# Side-chain replacements in a nanobody against an MmcQ/YjbR family protein

The target was an MmcQ/YjbR family DNA-binding protein from *Iodobacter*, or possibly one domain of it. Its site combined strand residues with neighbouring loops and offered a mixture of aromatic and basic side chains.

Target sequence: MDIEATKNYCRSLAGASEKVFAAPANIHVFYVGDKQFAWFKTSQPEQGRLSIRSAAERFLELTDQEGIKPARYMQRFHWISISDLTSKESGFIRMLIDESYQKAFSNLTKKTQKNIKPVNS

Starting nanobody: EVQLVESGGGLVQPGGSLRLSCTTSTSILSTYIMGWYRQAPGKQRELVASIGLDGMKYYADSMKGRFTISRDNARNTVFLEMNNLTTEDTAVYYCNAEPIGGPSDDGDYWGQGTQVTVSS

Predicted structure:
Amino acid sequence: MDIEATKNYCRSLAGASEKVFAAPANIHVFYVGDKQFAWFKTSQPEQGRLSIRSAAERFLELTDQEGIKPARYMQRFHWISISDLTSKESGFIRMLIDESYQKAFSNLTKKTQKNIKPVNS
Amino acid sequence: EVQLVESGGGLVQPGGSLRLSCTTSTSILSTYIMGWYRQAPGKQRELVASIGLDGMKYYADSMKGRFTISRDNARNTVFLEMNNLTTEDTAVYYCNAEPIGGPSDDGDYWGQGTQVTVSS
């Protein structure tokens, strides 16, 4: 999937916001509420590398795949990194982002969830 | 430049409690993983606890249930509450900040450490 298309997909998710952090972090971060769901590396090497949340039960399965590895310093929290987005099917990348977004969303307070995705009773 | 300043170490009797603090010179808790490590004389530095960007907590198995990591983002401070201390907890305790999204050009940041001594 193209890196700019991937960022646009992240922007399209309900309640999404973003921030760029300069050196030393050098990341472009996407949030839902106050929870992070995607990071793009902004510097070399591996500029454009995507890091996202994964479910604990999927972590080993995903990190066994070619081009997917534990996110640096975040393996204990089950984050994964994808260094070559263009080598992966766009449907697969969107599914992984959706899972990361939903995990981040589920960690928000119920009040914040309702503000982002109001549900009629 | 990120600076980390630890405080709260000291001498305590077995069974006692201490609260360590680590204050950062800048607002970094949104982009760094904060942790506490310790090093006893003649031993390798070991992870005690870490706290992720969303407040997710990790504890080494031997510390689970006795130690609690927490943070106050508004004050740029990370805490380690240590309970039921034993002489085996005697060590220098270091605050650590790890940048997310590695590799990092600057690497990790470390405080100078604070001594914790548990003796009867």

Numbering runs sequentially along each chain rather than following an antibody scheme. All structures and outcomes reflect a prediction model's view of the interface, not laboratory measurements.

Initially, the binder's CDR1 lay against target F21, P24, A25, Q36, Y73 and M74. CDR2 reached target K35, Q36, W39, R53, R76 and F77, while CDR3 met I27, W39, R49, R72, Y73 and R76. Each candidate carried replacements in the binder and was compared with its parent, the best design up to that point.

## G52D/P103T

With G52D/P103T swapped in, the nanobody ended up a stronger predicted binder. In CDR2, G52 had only grazed target F77, whereas the aspartate rested against it. In CDR3, P103 had leaned on target R72, while the threonine met I27 and K41 and hydrogen-bonded to the A25 backbone, something proline has no donor for. Binder D108 lost its hydrogen bond to target Y73. Either replacement could have supplied the gain, and both were carried forward.

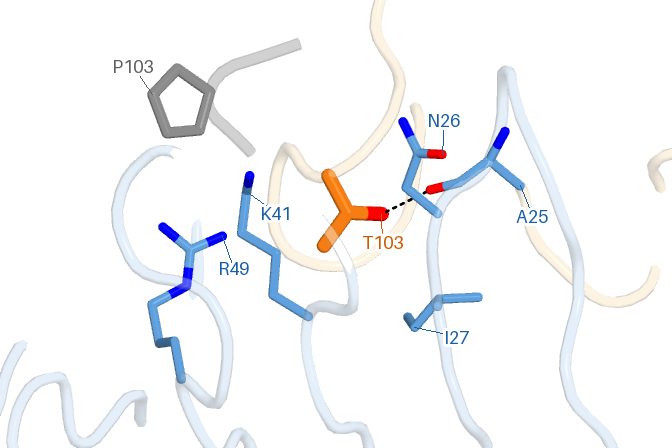
P103T near target A25, I27 and K41, with the old binder laid onto the new pose (old side chain gray, new orange, target residues blue). The close-ups each come from a single predicted structure, whose polar contacts are dashed; the text follows the consensus of the predictions, so the two can differ.

## M56I/Y58E

In terms of predicted binding, M56I/Y58E was a large step backward. In the parent's CDR2, M56 had touched target F77, and Y58 had covered R76 and F77. The candidate could not be placed reliably, so its contacts were unknown. Losing the tyrosine ring may have cost more than an acid near R76 could repay, although the branched isoleucine may also have fitted poorly.

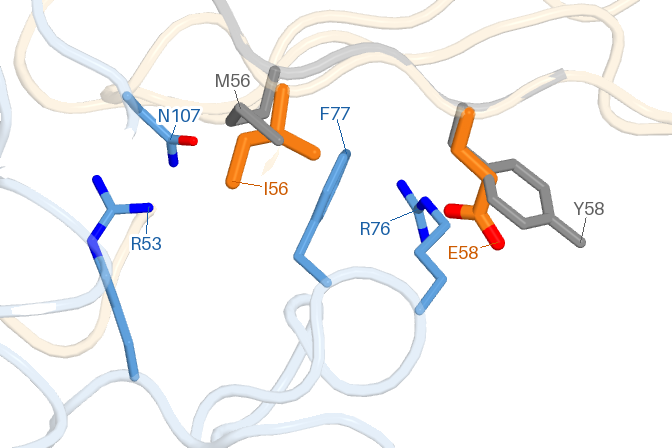
M56I/Y58E laid onto the earlier design's pose, near target R53, R76 and F77.

## I33V/M56W

When I33V/M56W was assessed against the parent, its predicted binding was judged better. Valine in CDR1 kept the isoleucine's contacts with target M74 and F77. Where methionine had reached only F77, tryptophan also spread over target R53, K103 and N107, as suits a broad ring among long polar side chains. The salt bridge to target R53 passed from binder D54 to D52. The added surface made tryptophan a plausible contributor, but it was not tested alone. This candidate became the parent.

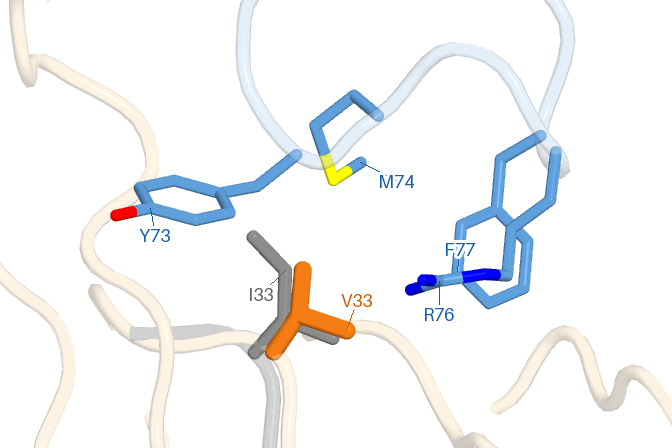
I33V beside target Y73, M74, R76 and F77.

## D54I/T103Y

Put simply, D54I/T103Y was predicted to make the binder stick far less tightly. D54 in CDR2 had nestled against target K35 and Q36 and hydrogen-bonded with both, while T103 in CDR3 had by then settled against K41, with a backbone hydrogen bond to R72. No trustworthy complex emerged. Isoleucine lacks the aspartate's polar group and tyrosine is much bulkier than threonine, so either could have disturbed the fit.

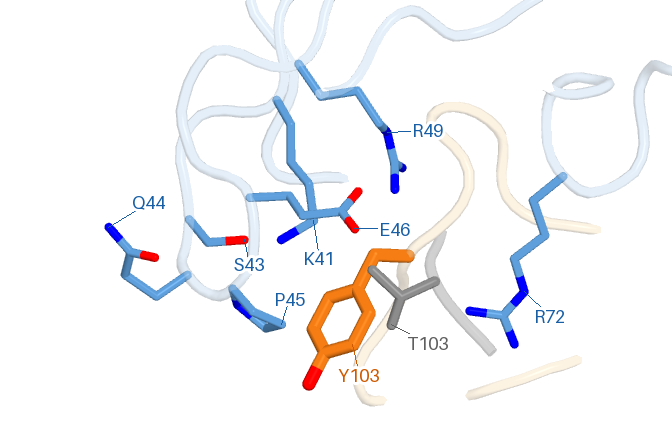
T103Y among target K41, P45, E46, R49 and R72.

## L53P

With L53P, the binder's modelled hold on the target tightened greatly. The CDR2 leucine had rested on target Q36, which the proline scarcely reached. New contacts appeared in CDR3 instead, between binder T103 and target E46 and between binder D105 and target P45. The local contacts did not explain the gain, though proline restricts the backbone and may have held CDR2 in a favourable shape. The replacement was kept.

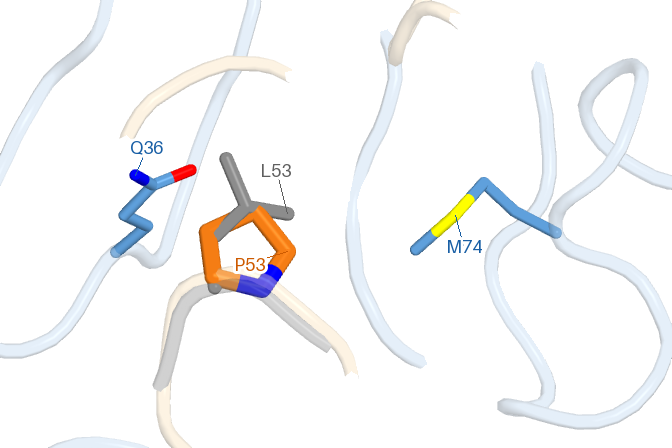
L53P near target Q36 and M74.

## D108N

D108N likely made the binder neither tighter nor looser, according to the prediction. Aspartate and asparagine at this CDR3 position both merely brushed target Y73, suggesting that the charge contributed little. The parent was retained.

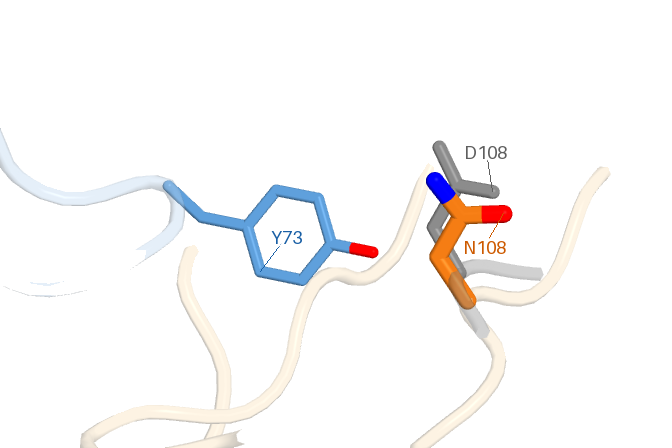
D108N beside target Y73.

## Y58H

Swapping in Y58H left predicted binding about where it had been. Histidine lay against target R76 and F77 as tyrosine had, and binder S50 gained contact with F77. A smaller aromatic ring apparently served equally well in this part of CDR2, but it was not adopted.

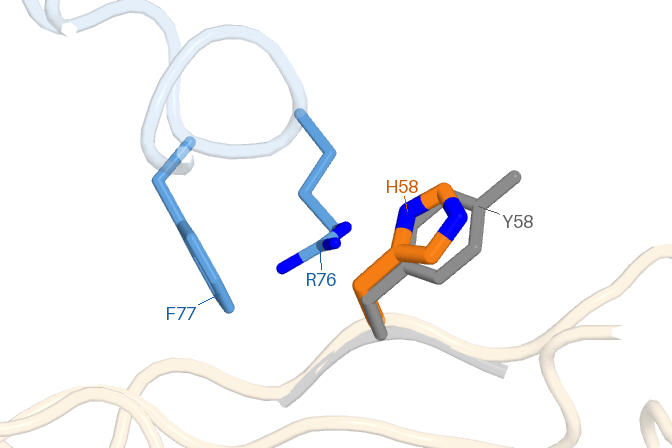
Y58H beside target R76 and F77.

## D54Y/Y58D

For predicted binding, D54Y/Y58D was a major setback, and the complex could not be modelled with confidence. The pair removed the CDR2 aspartate that had engaged target K35 and Q36, together with the ring covering R76 and F77. Each position had now featured in another heavy loss, which suggested that both mattered without establishing either as the cause.

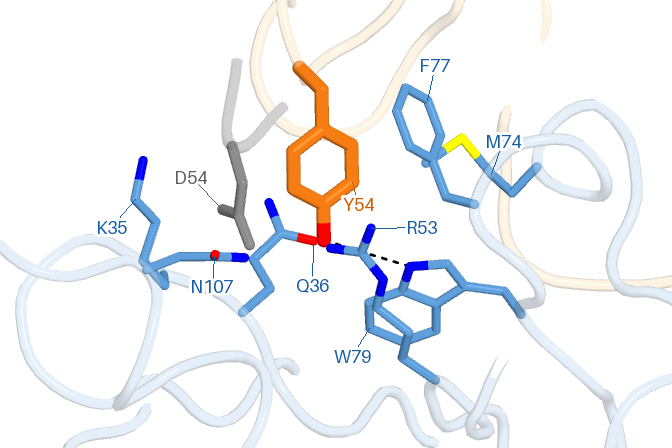
D54Y near target K35, Q36 and R53.

## Y58H/Y109F

The Y58H/Y109F candidate was judged equivalent to the parent in computed binding. Histidine again preserved the contacts with target R76 and F77. In CDR3, Y109 had only skimmed target P24, and phenylalanine made no persistent contact, so the hydroxyl seemed dispensable. Neither replacement was kept.

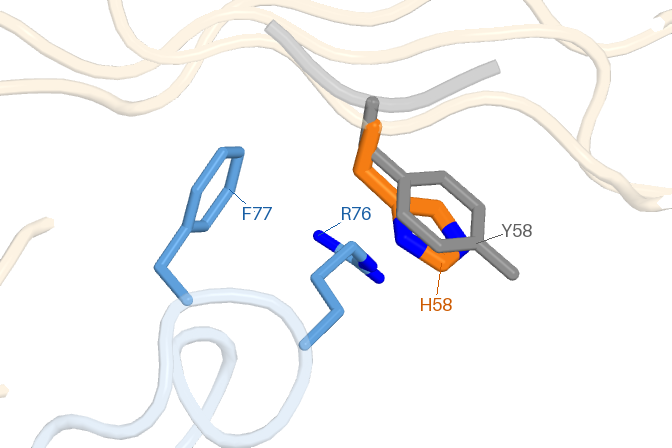
Y58H against target R76 and F77.

## V33I/G102R

V33I/G102R was expected to make the binder stick less tightly. Restoring isoleucine in CDR1 left the contacts with target M74 and F77 intact. In CDR3, the backbone of G102 had hydrogen-bonded to target R49, whereas arginine lay against Y73 instead. Binder P99 lost its contact with Y73, and T103 its backbone bond to R72, although binder Y32 and S50 gained contacts with target P24 and F77. Glycine may have allowed a loop shape that arginine could not, but a contribution from V33I was not excluded.

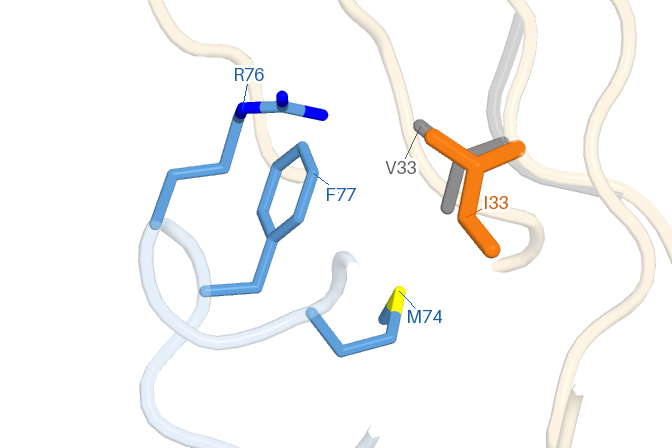
V33I beside target M74, R76 and F77.

## K57T

With K57T, the predicted hold was essentially unchanged. Both lysine and threonine made only glancing contact with target F77, consistent with a peripheral role for this CDR2 position. The parent stood.

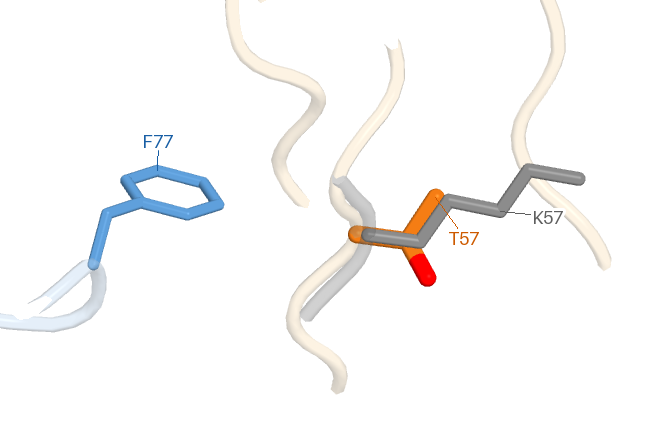
K57T near target F77.

## S50L/I100Q

The prediction made S50L/I100Q a looser binder than the parent. In CDR2, serine had hardly met target R76 and F77, while leucine pressed against F77. In CDR3, glutamine kept the isoleucine's contacts with target I27 and W39, reached M74 and hydrogen-bonded to Q36, and binder Y32 met target P24. However, binder S30 lost its backbone bond to Q36, E98 its salt bridge to R76, and T103 its contact with E46. A polar amide may have suited the hydrophobic patch poorly, or leucine may have crowded the area around R76.

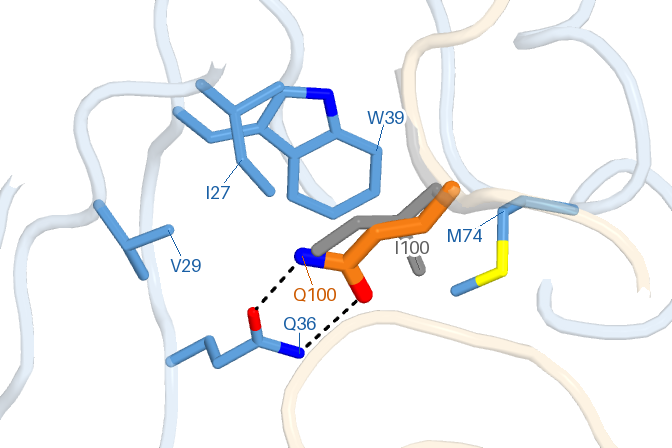
I100Q among target I27, V29, Q36, W39 and M74.

## S50D

With S50D swapped in, the nanobody was predicted to bind much like its parent. Unlike the marginal serine, the aspartate formed a salt bridge with target R76 and touched F77. That arginine already paired with binder E98, and the cost of stripping water from another charge may have cancelled any benefit. Serine was retained.

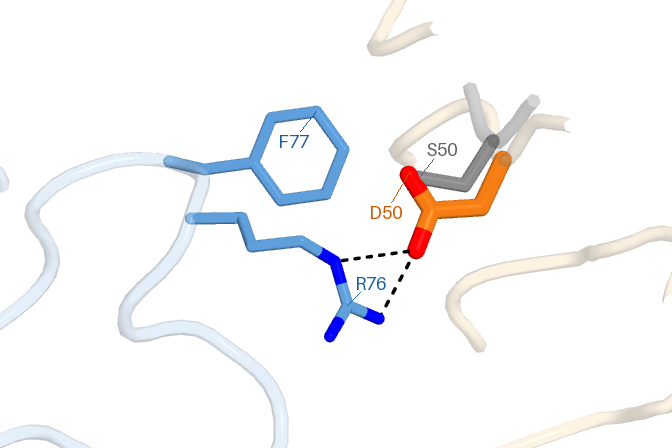
S50D beside target R76 and F77.

## S30F

In predicted binding, S30F was neither a gain nor a loss. The backbone hydrogen bond from this CDR1 position to target Q36 survived, as it needed no particular side chain. Phenylalanine did not reproduce the serine's contact with target F21, and it was not carried forward.

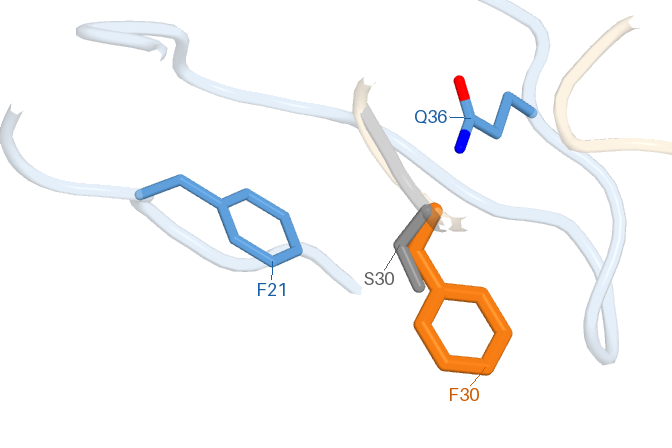
S30F near target F21 and Q36.

## D52N/Y58K

Set against the parent, D52N/Y58K was judged far worse in predicted binding. In CDR2, asparagine kept the contact with target F77 and added M74, but lost the salt bridge to R53, which returned to binder D54. Lysine still lay along target R76 and F77, though it put a positive charge beside the arginine. Binder W56 lost contact with target R53, and framework L47 with R76, while Y32 gained P24. Both replacements made the binder more positive opposite a basic surface, a plausible cause of the loss.

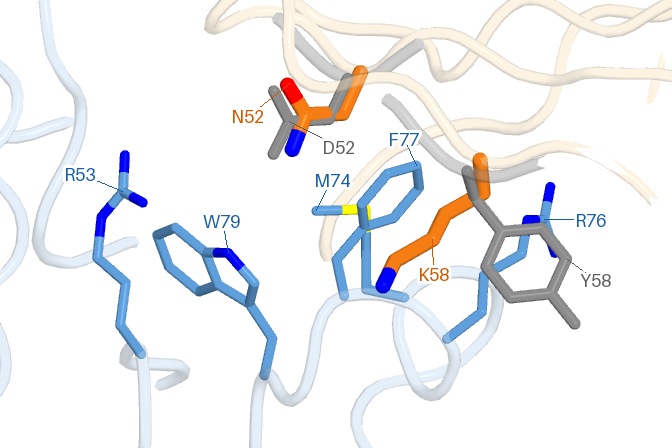
D52N/Y58K near target R53, M74, R76 and F77.

## The resulting design and the target's preferences

The best design was the L53P candidate, which also carried I33V, G52D, M56W and P103T. Its interface was modelled confidently, and its predicted binding was far better than that of the starting nanobody.

Final sequence: EVQLVESGGGLVQPGGSLRLSCTTSTSILSTYVMGWYRQAPGKQRELVASIDPDGWKYYADSMKGRFTISRDNARNTVFLEMNNLTTEDTAVYYCNAEPIGGTSDDGDYWGQGTQVTVSS

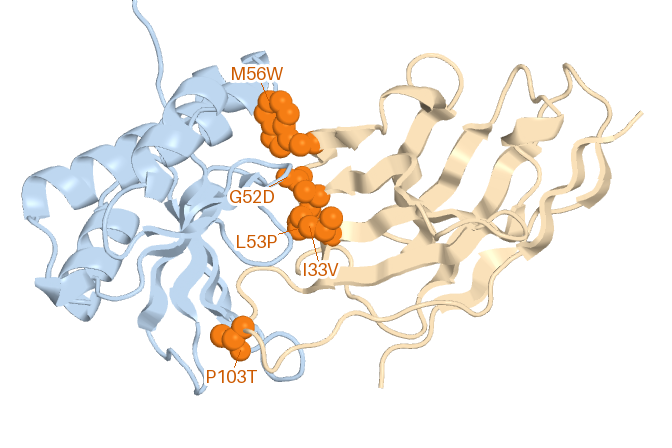
The final complex, with the target pale blue, the binder pale orange and side chains that differ from the start as orange spheres.

The predictions favoured a CDR2 that combined acids with rings: binder D52 paired with target R53, D54 against K35 and Q36, W56 across R53, F77, K103 and N107, and tyrosine or histidine at 58 over R76 and F77. Proline at binder position 53 was the only replacement to give a gain on its own. In CDR1, the preferred design placed a compact hydrophobic V33 against target M74 and F77. In CDR3, it had acidic E98 at target R76, hydrophobic I100 on I27 and W39, glycines 101 and 102 bonding to R49 through their backbones, and a small polar T103 near K41, P45 and E46.

The replacements tried at binder positions 30, 57, 108 and 109, like the extra acid at 50, offered no predicted advantage. The predictions argued against a charged residue at 58, loss of the aspartate at 52 or 54, a polar residue at 100, and bulk at 102 or 103, although each of these cautions rested on paired replacements.